# Side-chain choices in a minibinder against a bacterial alpha/beta hydrolase

The target, a bacterial alpha/beta hydrolase, has this sequence: MNKILLVPGLHNSGPDHWQSRWHQYFPHWQRMVGLPWDRPDLTVWSAKLASKLRSRRGRAHLVAHSFGALAAITAARQQPDKVASLFIVAPADPARFGLPDELLAGSLKVSAQLVASRNDPWMSFERAEYWSRQWQVPLFDAGEVGHINAQSGHGEWNQGLNLLGTLYRRAEMVVEPTPAVWERRAALSFR

The starting design is a 63-residue minibinder: MTEAERRRRIRQAKIAKVSKEDRALLKKAGIDVDALPADGELSDAEGARVYALPMAIIDLKNQ

Folding the sequences together gives this model.
């Protein structure tokens, strides 16, 4: 069973952040807790997220913001069978934390969508384009919308829900081909 | 056309796309699409839920 897991960035997401508003509207979605919200330690963040993924049945759709996006990508590579998709919103540039690009580089093997802002202080749009090529992930240009957080004024962010729905559908449609076993259908049609 | 009118038209189009079969599935799970205003204003929560209907339908079909 696939489930949404919200992954906030540094300092968590306050009540006006789109992740918090979405969790209020969809209380059955899950959200990471217990991360060191004031420390950008990718090793610790990704290990806690990977541990959460291991403890769950099925695969998660990770919905990640800023530094949480870097942790989500890292954890998805550690637990590829536990991640159905990556919704990567306004990722923070690893360079801003002294992390080498090589740590995050390489094609992502799961369905993903990168959403980037033209004026994000945490990652230039040129760097977002570089990461889109590195990860081989489609890039959505959200325009001049800052860091896509509460201060950017996004409220419930309906455009983001539309993008997530598109990704979710794509990732879920890969799940299985139609069964070809006639014996199984004969048993169902026994009635 | 105002932004409010544009949002309303988009939401109405999304509601209209929900098939009779999917409405029945959603209603059985406690999501009554037919109870939403046909041409009125939706709350922010109702609007967000309209955008999430495709995900909810997929989840219900996978159960």
């Amino acid at each position: 069973m696939n489930k949404i897991l919200l992954v906030p960035g540094l300092h968590n997401s306050g009540p006006d952040h789109w992740q918090s508003r979405w969790h209020q509207y969809f209380p059955h979605w899950q959200r990471m807790v217990g991360l060191p919200w004031d420390r950008p330690d990718l090793t610790v963040w990704s290990a806690k997220l990977a541990s959460k993924l291991r403890s769950r049945r099925g695969r998660a759709h990770l919905v990640a913001h800023s530094f949480g996006a870097l942790a989500a990508i890292t954890a998805a590579r550690q637990q590829p069978d536990k991640v159905a998709s990556l919704f990567i919103v306004a990722p923070a540039d690893p360079a801003r934390f002294g992390l080498p690009d090589e740590l995050l580089a390489g094609s992502l093997k799961v369905s993903a969508q990168l959403v980037a802002s033209r004026n994000d202080p945490w990652m230039s749009f040129e760097r977002a384009e570089y990461w889109s090529r590195q990860w081989q992930v489609p890039l959505f240009d959200a325009g001049e919308v800052g860091h896509i957080n509460a201060q950017s004024g996004h409220g419930e962010w309906n455009q983001g829900l539309n993008l997530l729905g598109t990704l979710y559908r794509r990732a879920e449609m890969v799940v299985e081909p139609t069964p070809a076993v006639w014996e199984r259908r004969a048993a169902l049609s026994f009635r | 056309m105002t932004e409010a009118e544009r949002r309303r038209r988009i939401r109405q189009a999304k509601i209209a796309k929900v098939s009779k079969e999917d409405r029945a599935l959603l209603k059985k799970a406690g999501i009554d699409v037919d109870a939403l205003p046909a041409d009125g204003e939706l709350s922010d929560a109702e609007g967000a839920r309209v955008y999430a209907l495709p995900m909810a339908i997929i989840d219900l079909k996978n159960q």

Much of the target site is helical, including a stretch from Asn158 to Glu172 that presents Leu161, Leu164, Gly165 and Tyr168 among polar neighbors. The target's Tyr25, Phe26 and Trp29 add aromatic surface. The binder lays its third helix across this site and also reaches it from helix 1.

All structures and binding effects here are model predictions, so experiments could show something different. Each mutant carries one or more substitutions in the binder and is compared with the running best, initially the starting design.

## The surface around target Leu164 and Asn162

The first mutant, p.Met55Gln, changes a helix 3 residue that rests against target Trp29, Leu164, Gly165 and Tyr168. Computed binding goes down sharply, and the binder can no longer be placed with confidence. Glutamine is close to methionine in length, so the likely cost is burying a polar amide in a largely hydrophobic patch.

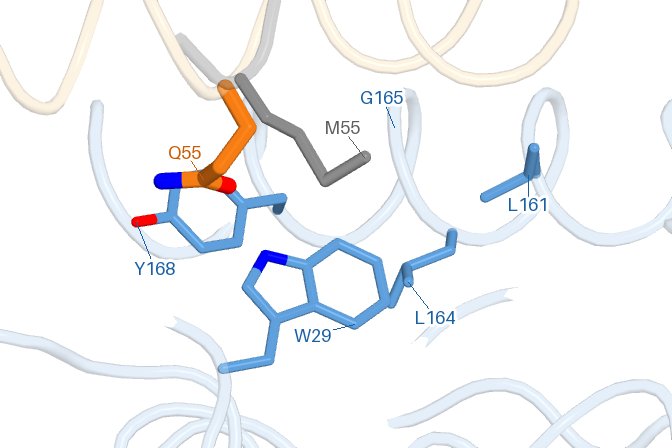
Close-up of p.Met55Gln laid onto the earlier pose, with the old side chain gray, the new one orange, and target Trp29, Leu161, Leu164, Gly165 and Tyr168 blue. These views use one predicted model apiece and draw its polar contacts as dashes; a bond that most other predictions lack is treated as absent in the text.

On helix 1, p.Lys14His replaces a lysine that hydrogen-bonds to target Asn162. The substitution is predicted to impair binding severely. No reliable pose emerges, perhaps because the shorter, stiffer histidine cannot span the same distance.

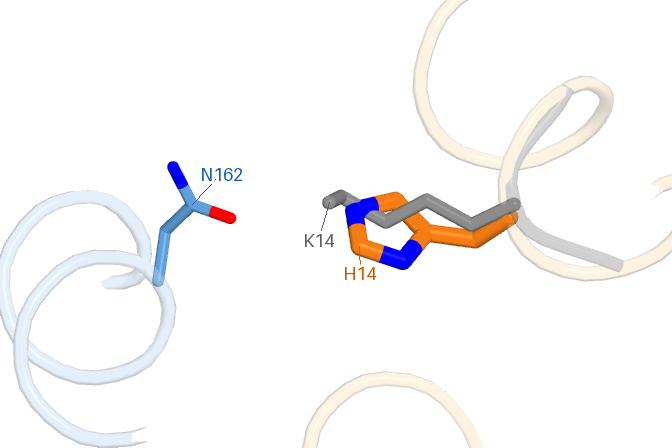
The p.Lys14His substitution, overlaid on the earlier pose beside target Asn162.

Binder Tyr51 lies against target Asn158, Leu161 and Asn162, and p.Tyr51Ser exchanges it for a small polar residue. This is computed to be highly unfavorable, leaving the bound arrangement uncertain. Serine retains a hydroxyl, but probably cannot replace the broad packing surface of the ring.

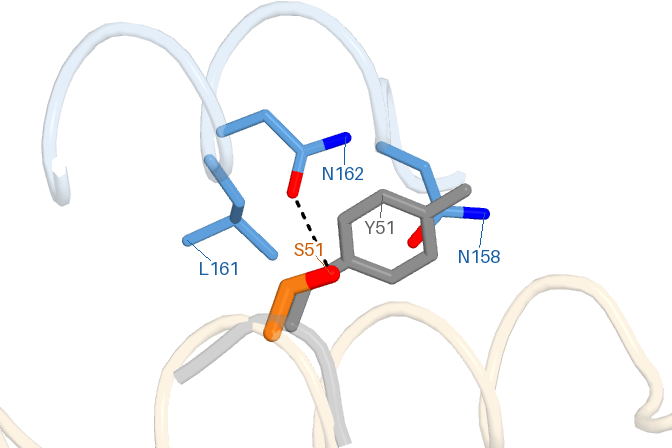
The p.Tyr51Ser substitution with target Asn158, Leu161 and Asn162.

With p.Met55Ile, a branched side chain replaces the methionine facing target Trp29, Leu164, Gly165 and Tyr168. Computed binding goes up, and this mutant becomes the running best. The pose shifts, and isoleucine keeps those partners while also reaching target Ile4. A compact, less flexible hydrophobic group may seat more snugly here.

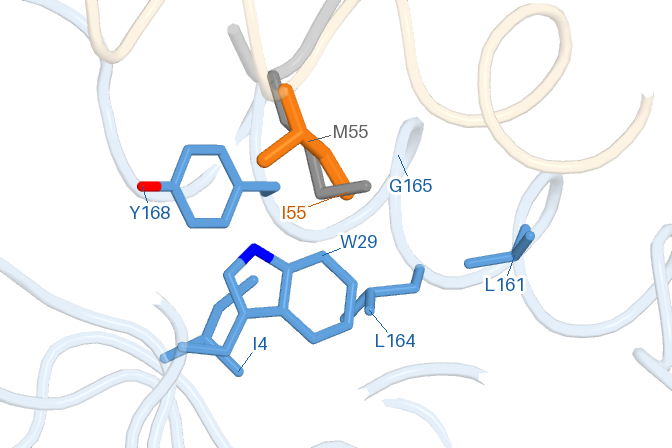
The p.Met55Ile substitution among target Ile4, Trp29, Leu161, Leu164, Gly165 and Tyr168.

The next mutant pairs p.Tyr51Met, at the contact with target Asn158, Leu161 and Asn162, with p.Ile55Leu, in the patch around target Ile4 and Trp29. It is expected to be a much weaker binder and has no dependable pose. Both new residues are hydrophobic, which suggests that shape matters too, although neither substitution can be blamed individually.

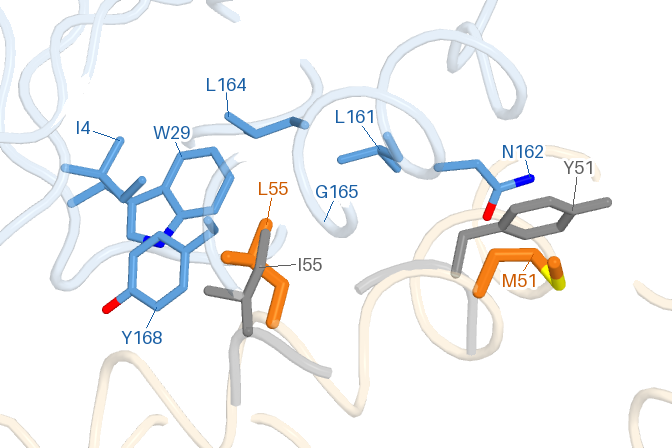
The p.Tyr51Met and p.Ile55Leu pair near target Ile4, Trp29, Leu161, Asn162, Leu164 and Tyr168.

## The two ends of binder helix 3

Binder Asn62 forms a hydrogen bond with target Glu172, and p.Asn62Ile makes this position nonpolar. The change is expected to hurt binding greatly. The complex becomes poorly defined, plausibly because isoleucine offers the carboxylate no side-chain hydrogen bond donor.

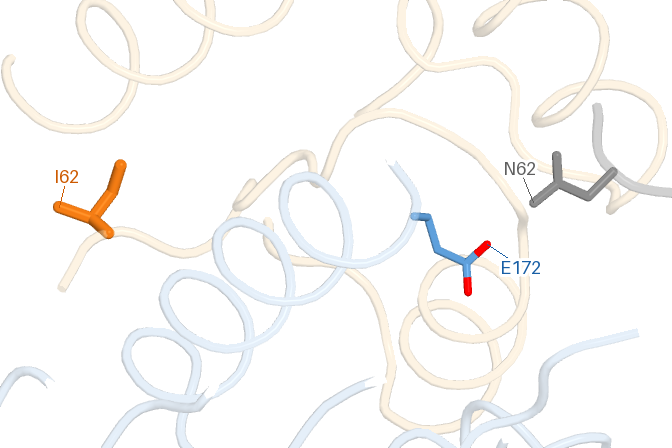
The p.Asn62Ile substitution, laid onto the earlier pose next to target Glu172.

Toward the other end, p.Gly47Leu adds a side chain where glycine only grazes target Asn158. Computed binding falls steeply. Leucine makes the same marginal contact, while the pose shifts and binder Asp44 loses its packing against target Glu156. That rearrangement may contribute, but the local contact does not explain the drop.

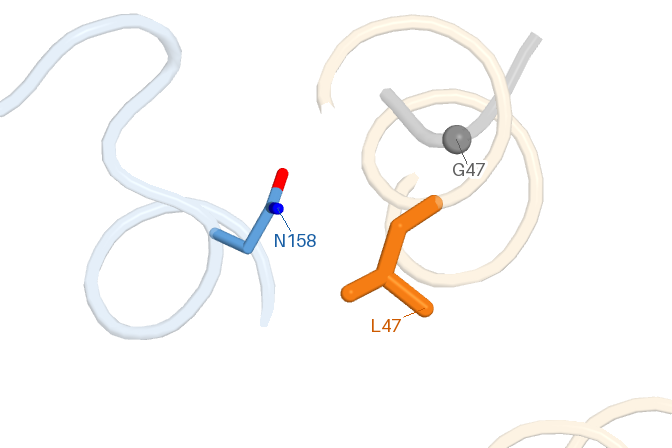
The p.Gly47Leu substitution beside target Asn158.

Binder Asp44 sits against the like-charged target Glu156, and binder Ala48 against target Tyr25. Combining p.Asp44Lys with p.Ala48Leu is predicted to impair binding strongly, with no trustworthy placement of the binder. Reversing the charge should in principle relieve repulsion, whereas leucine might crowd a close approach between the chains. Their separate effects remain unknown.

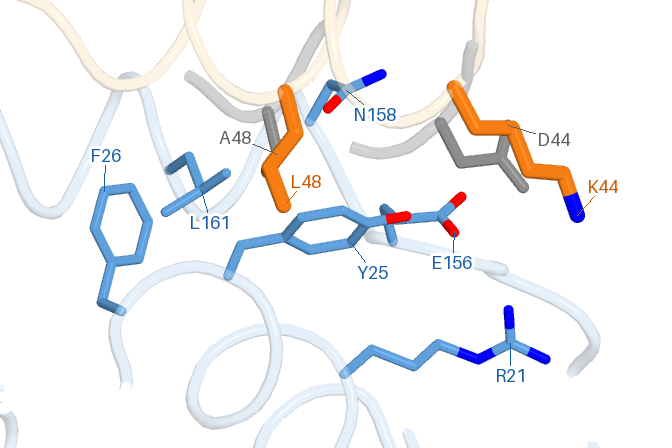
The p.Asp44Lys and p.Ala48Leu pair with target Arg21, Tyr25, Phe26, Glu156, Asn158 and Leu161.

Just past helix 3, p.Gln63Trp alters the binder's terminal residue, which brushes target Met1. The substitution is computed to be very unfavorable, and the pose is uncertain. A bulky indole may be hard to accommodate, though so faint an original contact explains little.

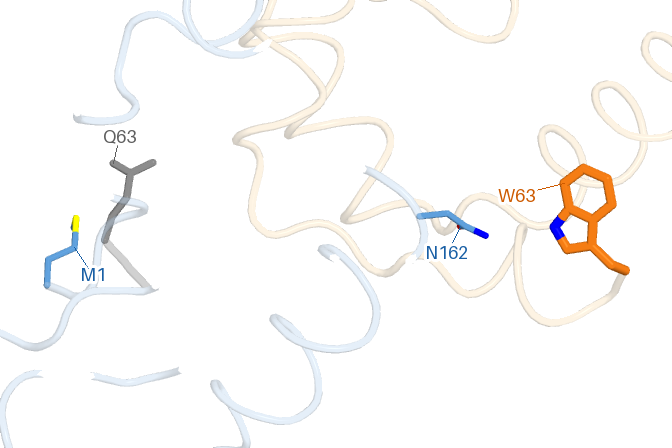
The p.Gln63Trp substitution, overlaid on the earlier pose with target Met1 and Asn162.

## The flanks of helix 3 and target Tyr25 and Phe26

The substitution p.Ala56Ile enlarges a residue that has no consistent contact with the target. It is predicted to improve binding and joins p.Met55Ile in the running best. The binder settles a different way, with its Ile56 just reaching target Phe26. Extra hydrophobic surface near that ring may be useful, but the contact is light and the shifted pose could matter as much.

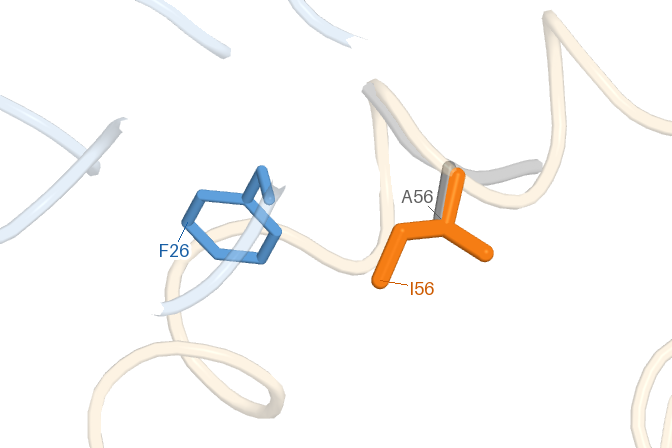
The p.Ala56Ile substitution beside target Phe26.

Binder Pro54 lightly touches target Gly165 and Arg169. With p.Pro54Gln, computed binding goes far down and no convincing pose remains. Glutamine ordinarily suits a helix better than proline does, so this proline may set a local backbone shape that positions its neighbors.

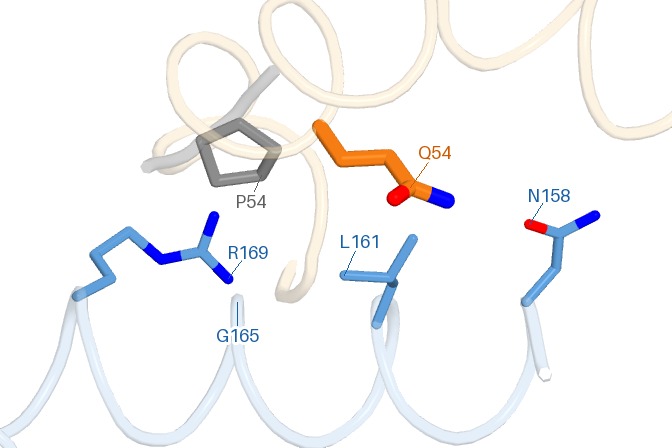
The p.Pro54Gln substitution, laid onto the earlier pose near target Asn158, Leu161, Gly165 and Arg169.

In the running best, binder Ala48 nestles against target Tyr25 and Phe26. Enlarging it through p.Ala48Val leaves predicted binding essentially unchanged, so alanine stays. Valine additionally reaches target Glu156 and Leu161, while binder Pro54 and Ile56 close in on target Gly165 and Phe26, respectively. Valine's lower helix propensity may offset the added packing.

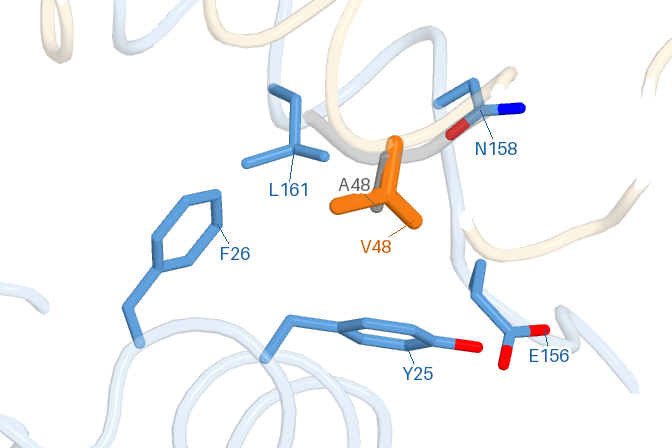
The p.Ala48Val substitution among target Tyr25, Phe26, Glu156, Asn158 and Leu161.

Another mutant combines p.Ala45Lys, where alanine leans on target Tyr25, with p.Gly47Tyr, where glycine skims target Asn158. The pair is expected to help binding, and both substitutions enter the running best. Each new residue keeps the old partner, with binder Tyr47 still making only slight contact. Lysine's methylene chain may suit the target's aromatic ring, or tyrosine may steady the helix. Neither can be credited alone, and p.Gly47Leu shows that merely replacing the glycine is not enough.

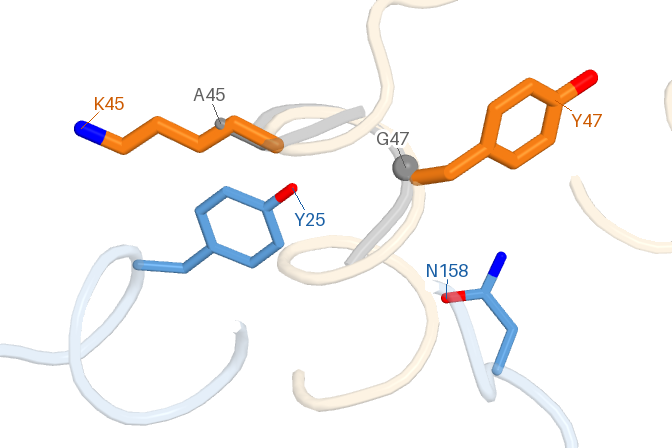
The p.Ala45Lys and p.Gly47Tyr pair with target Tyr25 and Asn158.

## Around target Tyr168

Binder Ile55 contacts target Ile4, Trp29, Leu164, Gly165 and Tyr168, while binder Ile58 lies along target Tyr168, Arg169 and Glu172. Together, p.Ile55Gln and p.Ile58Arg are computed to be strongly unfavorable, and the binder has no well-defined position. The result agrees with the earlier glutamine at position 55. The new arginine would face both positive and negative charges, and its own effect cannot be separated.

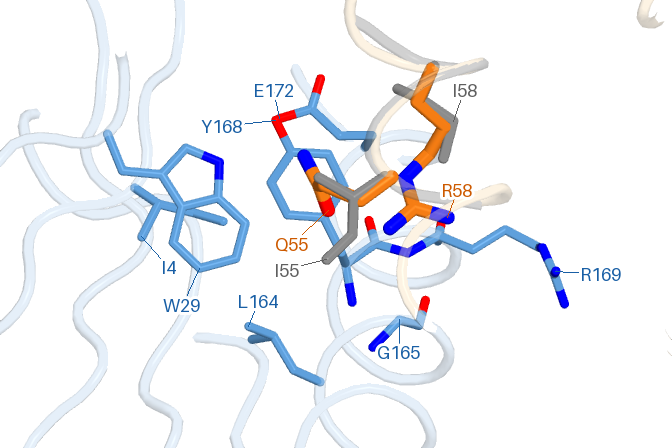
The p.Ile55Gln and p.Ile58Arg pair, overlaid on the earlier pose with target Ile4, Trp29, Leu164, Tyr168, Arg169 and Glu172.

The substitution p.Asp59Asn neutralizes an aspartate that touches and hydrogen-bonds to target Tyr168. This mutant is expected to be a far weaker binder, and its pose is unreliable. Because the two side chains are almost the same size, the charged carboxylate probably matters, perhaps as a better acceptor for the tyrosine hydroxyl.

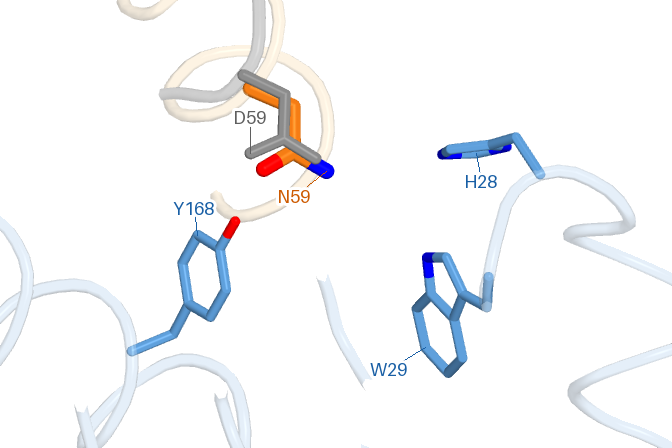
The p.Asp59Asn substitution, laid onto the earlier pose beside target His28, Trp29 and Tyr168.

With p.Ile58Met, an unbranched chain replaces the isoleucine against target Tyr168, Arg169 and Glu172. Computed binding goes down, so isoleucine is retained. Methionine keeps these partners and adds target Met173, while binder Pro54 trades its packing against target Arg169 for target Gly165. The cost of ordering a more flexible side chain may outweigh the longer reach.

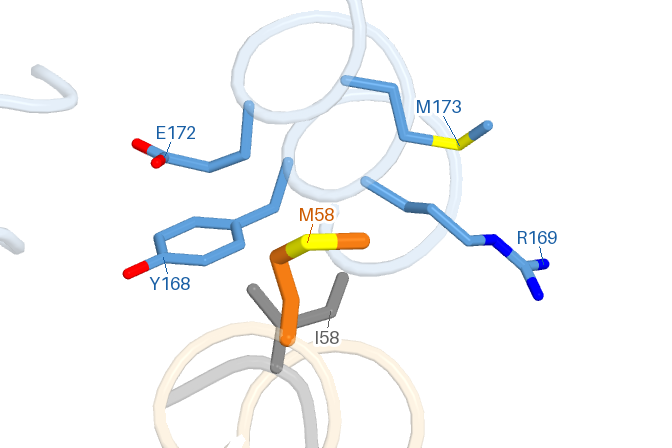
The p.Ile58Met substitution with target Tyr168, Arg169, Glu172 and Met173.

## The interface as a whole

The best design overall carries p.Ala45Lys, p.Gly47Tyr, p.Met55Ile and p.Ala56Ile, and is predicted to bind far better than the starting design.

Its sequence is: MTEAERRRRIRQAKIAKVSKEDRALLKKAGIDVDALPADGELSDKEYARVYALPIIIIDLKNQ

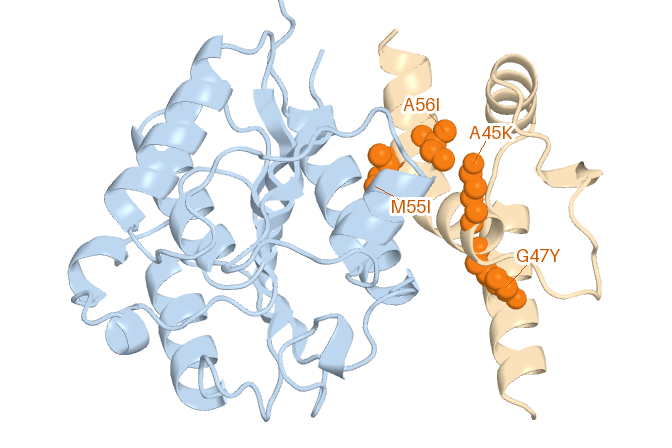
The whole final complex, with the target pale blue, the binder pale orange, and side chains that differ from the start as orange spheres.

The predictions favor a helix with a closely fitted hydrophobic center. Binder Ile55 occupies the patch around target Ile4, Trp29 and Leu164, binder Tyr51 covers target Leu161, and binder Ile58 lies against target Tyr168. Around this center they favor hydrogen bonds from binder Lys14, Asp59 and Asn62 to target Asn162, Tyr168 and Glu172, respectively.

On the binder's flanks, the predictions favor keeping Pro54, placing isoleucine at position 56, and using Lys45 and Tyr47 together. Alanine and valine serve about equally at position 48.

The binder changes to avoid, by these predictions, are polar glutamine at 55, small serine at 51, flexible methionine at 58, leucine at 47, tryptophan at 63, and the tested replacements of the hydrogen-bonding residues, even the conservative p.Asp59Asn. Additional contacts alone do not ensure better computed binding: the shape and chemistry of each side chain appear to count for more.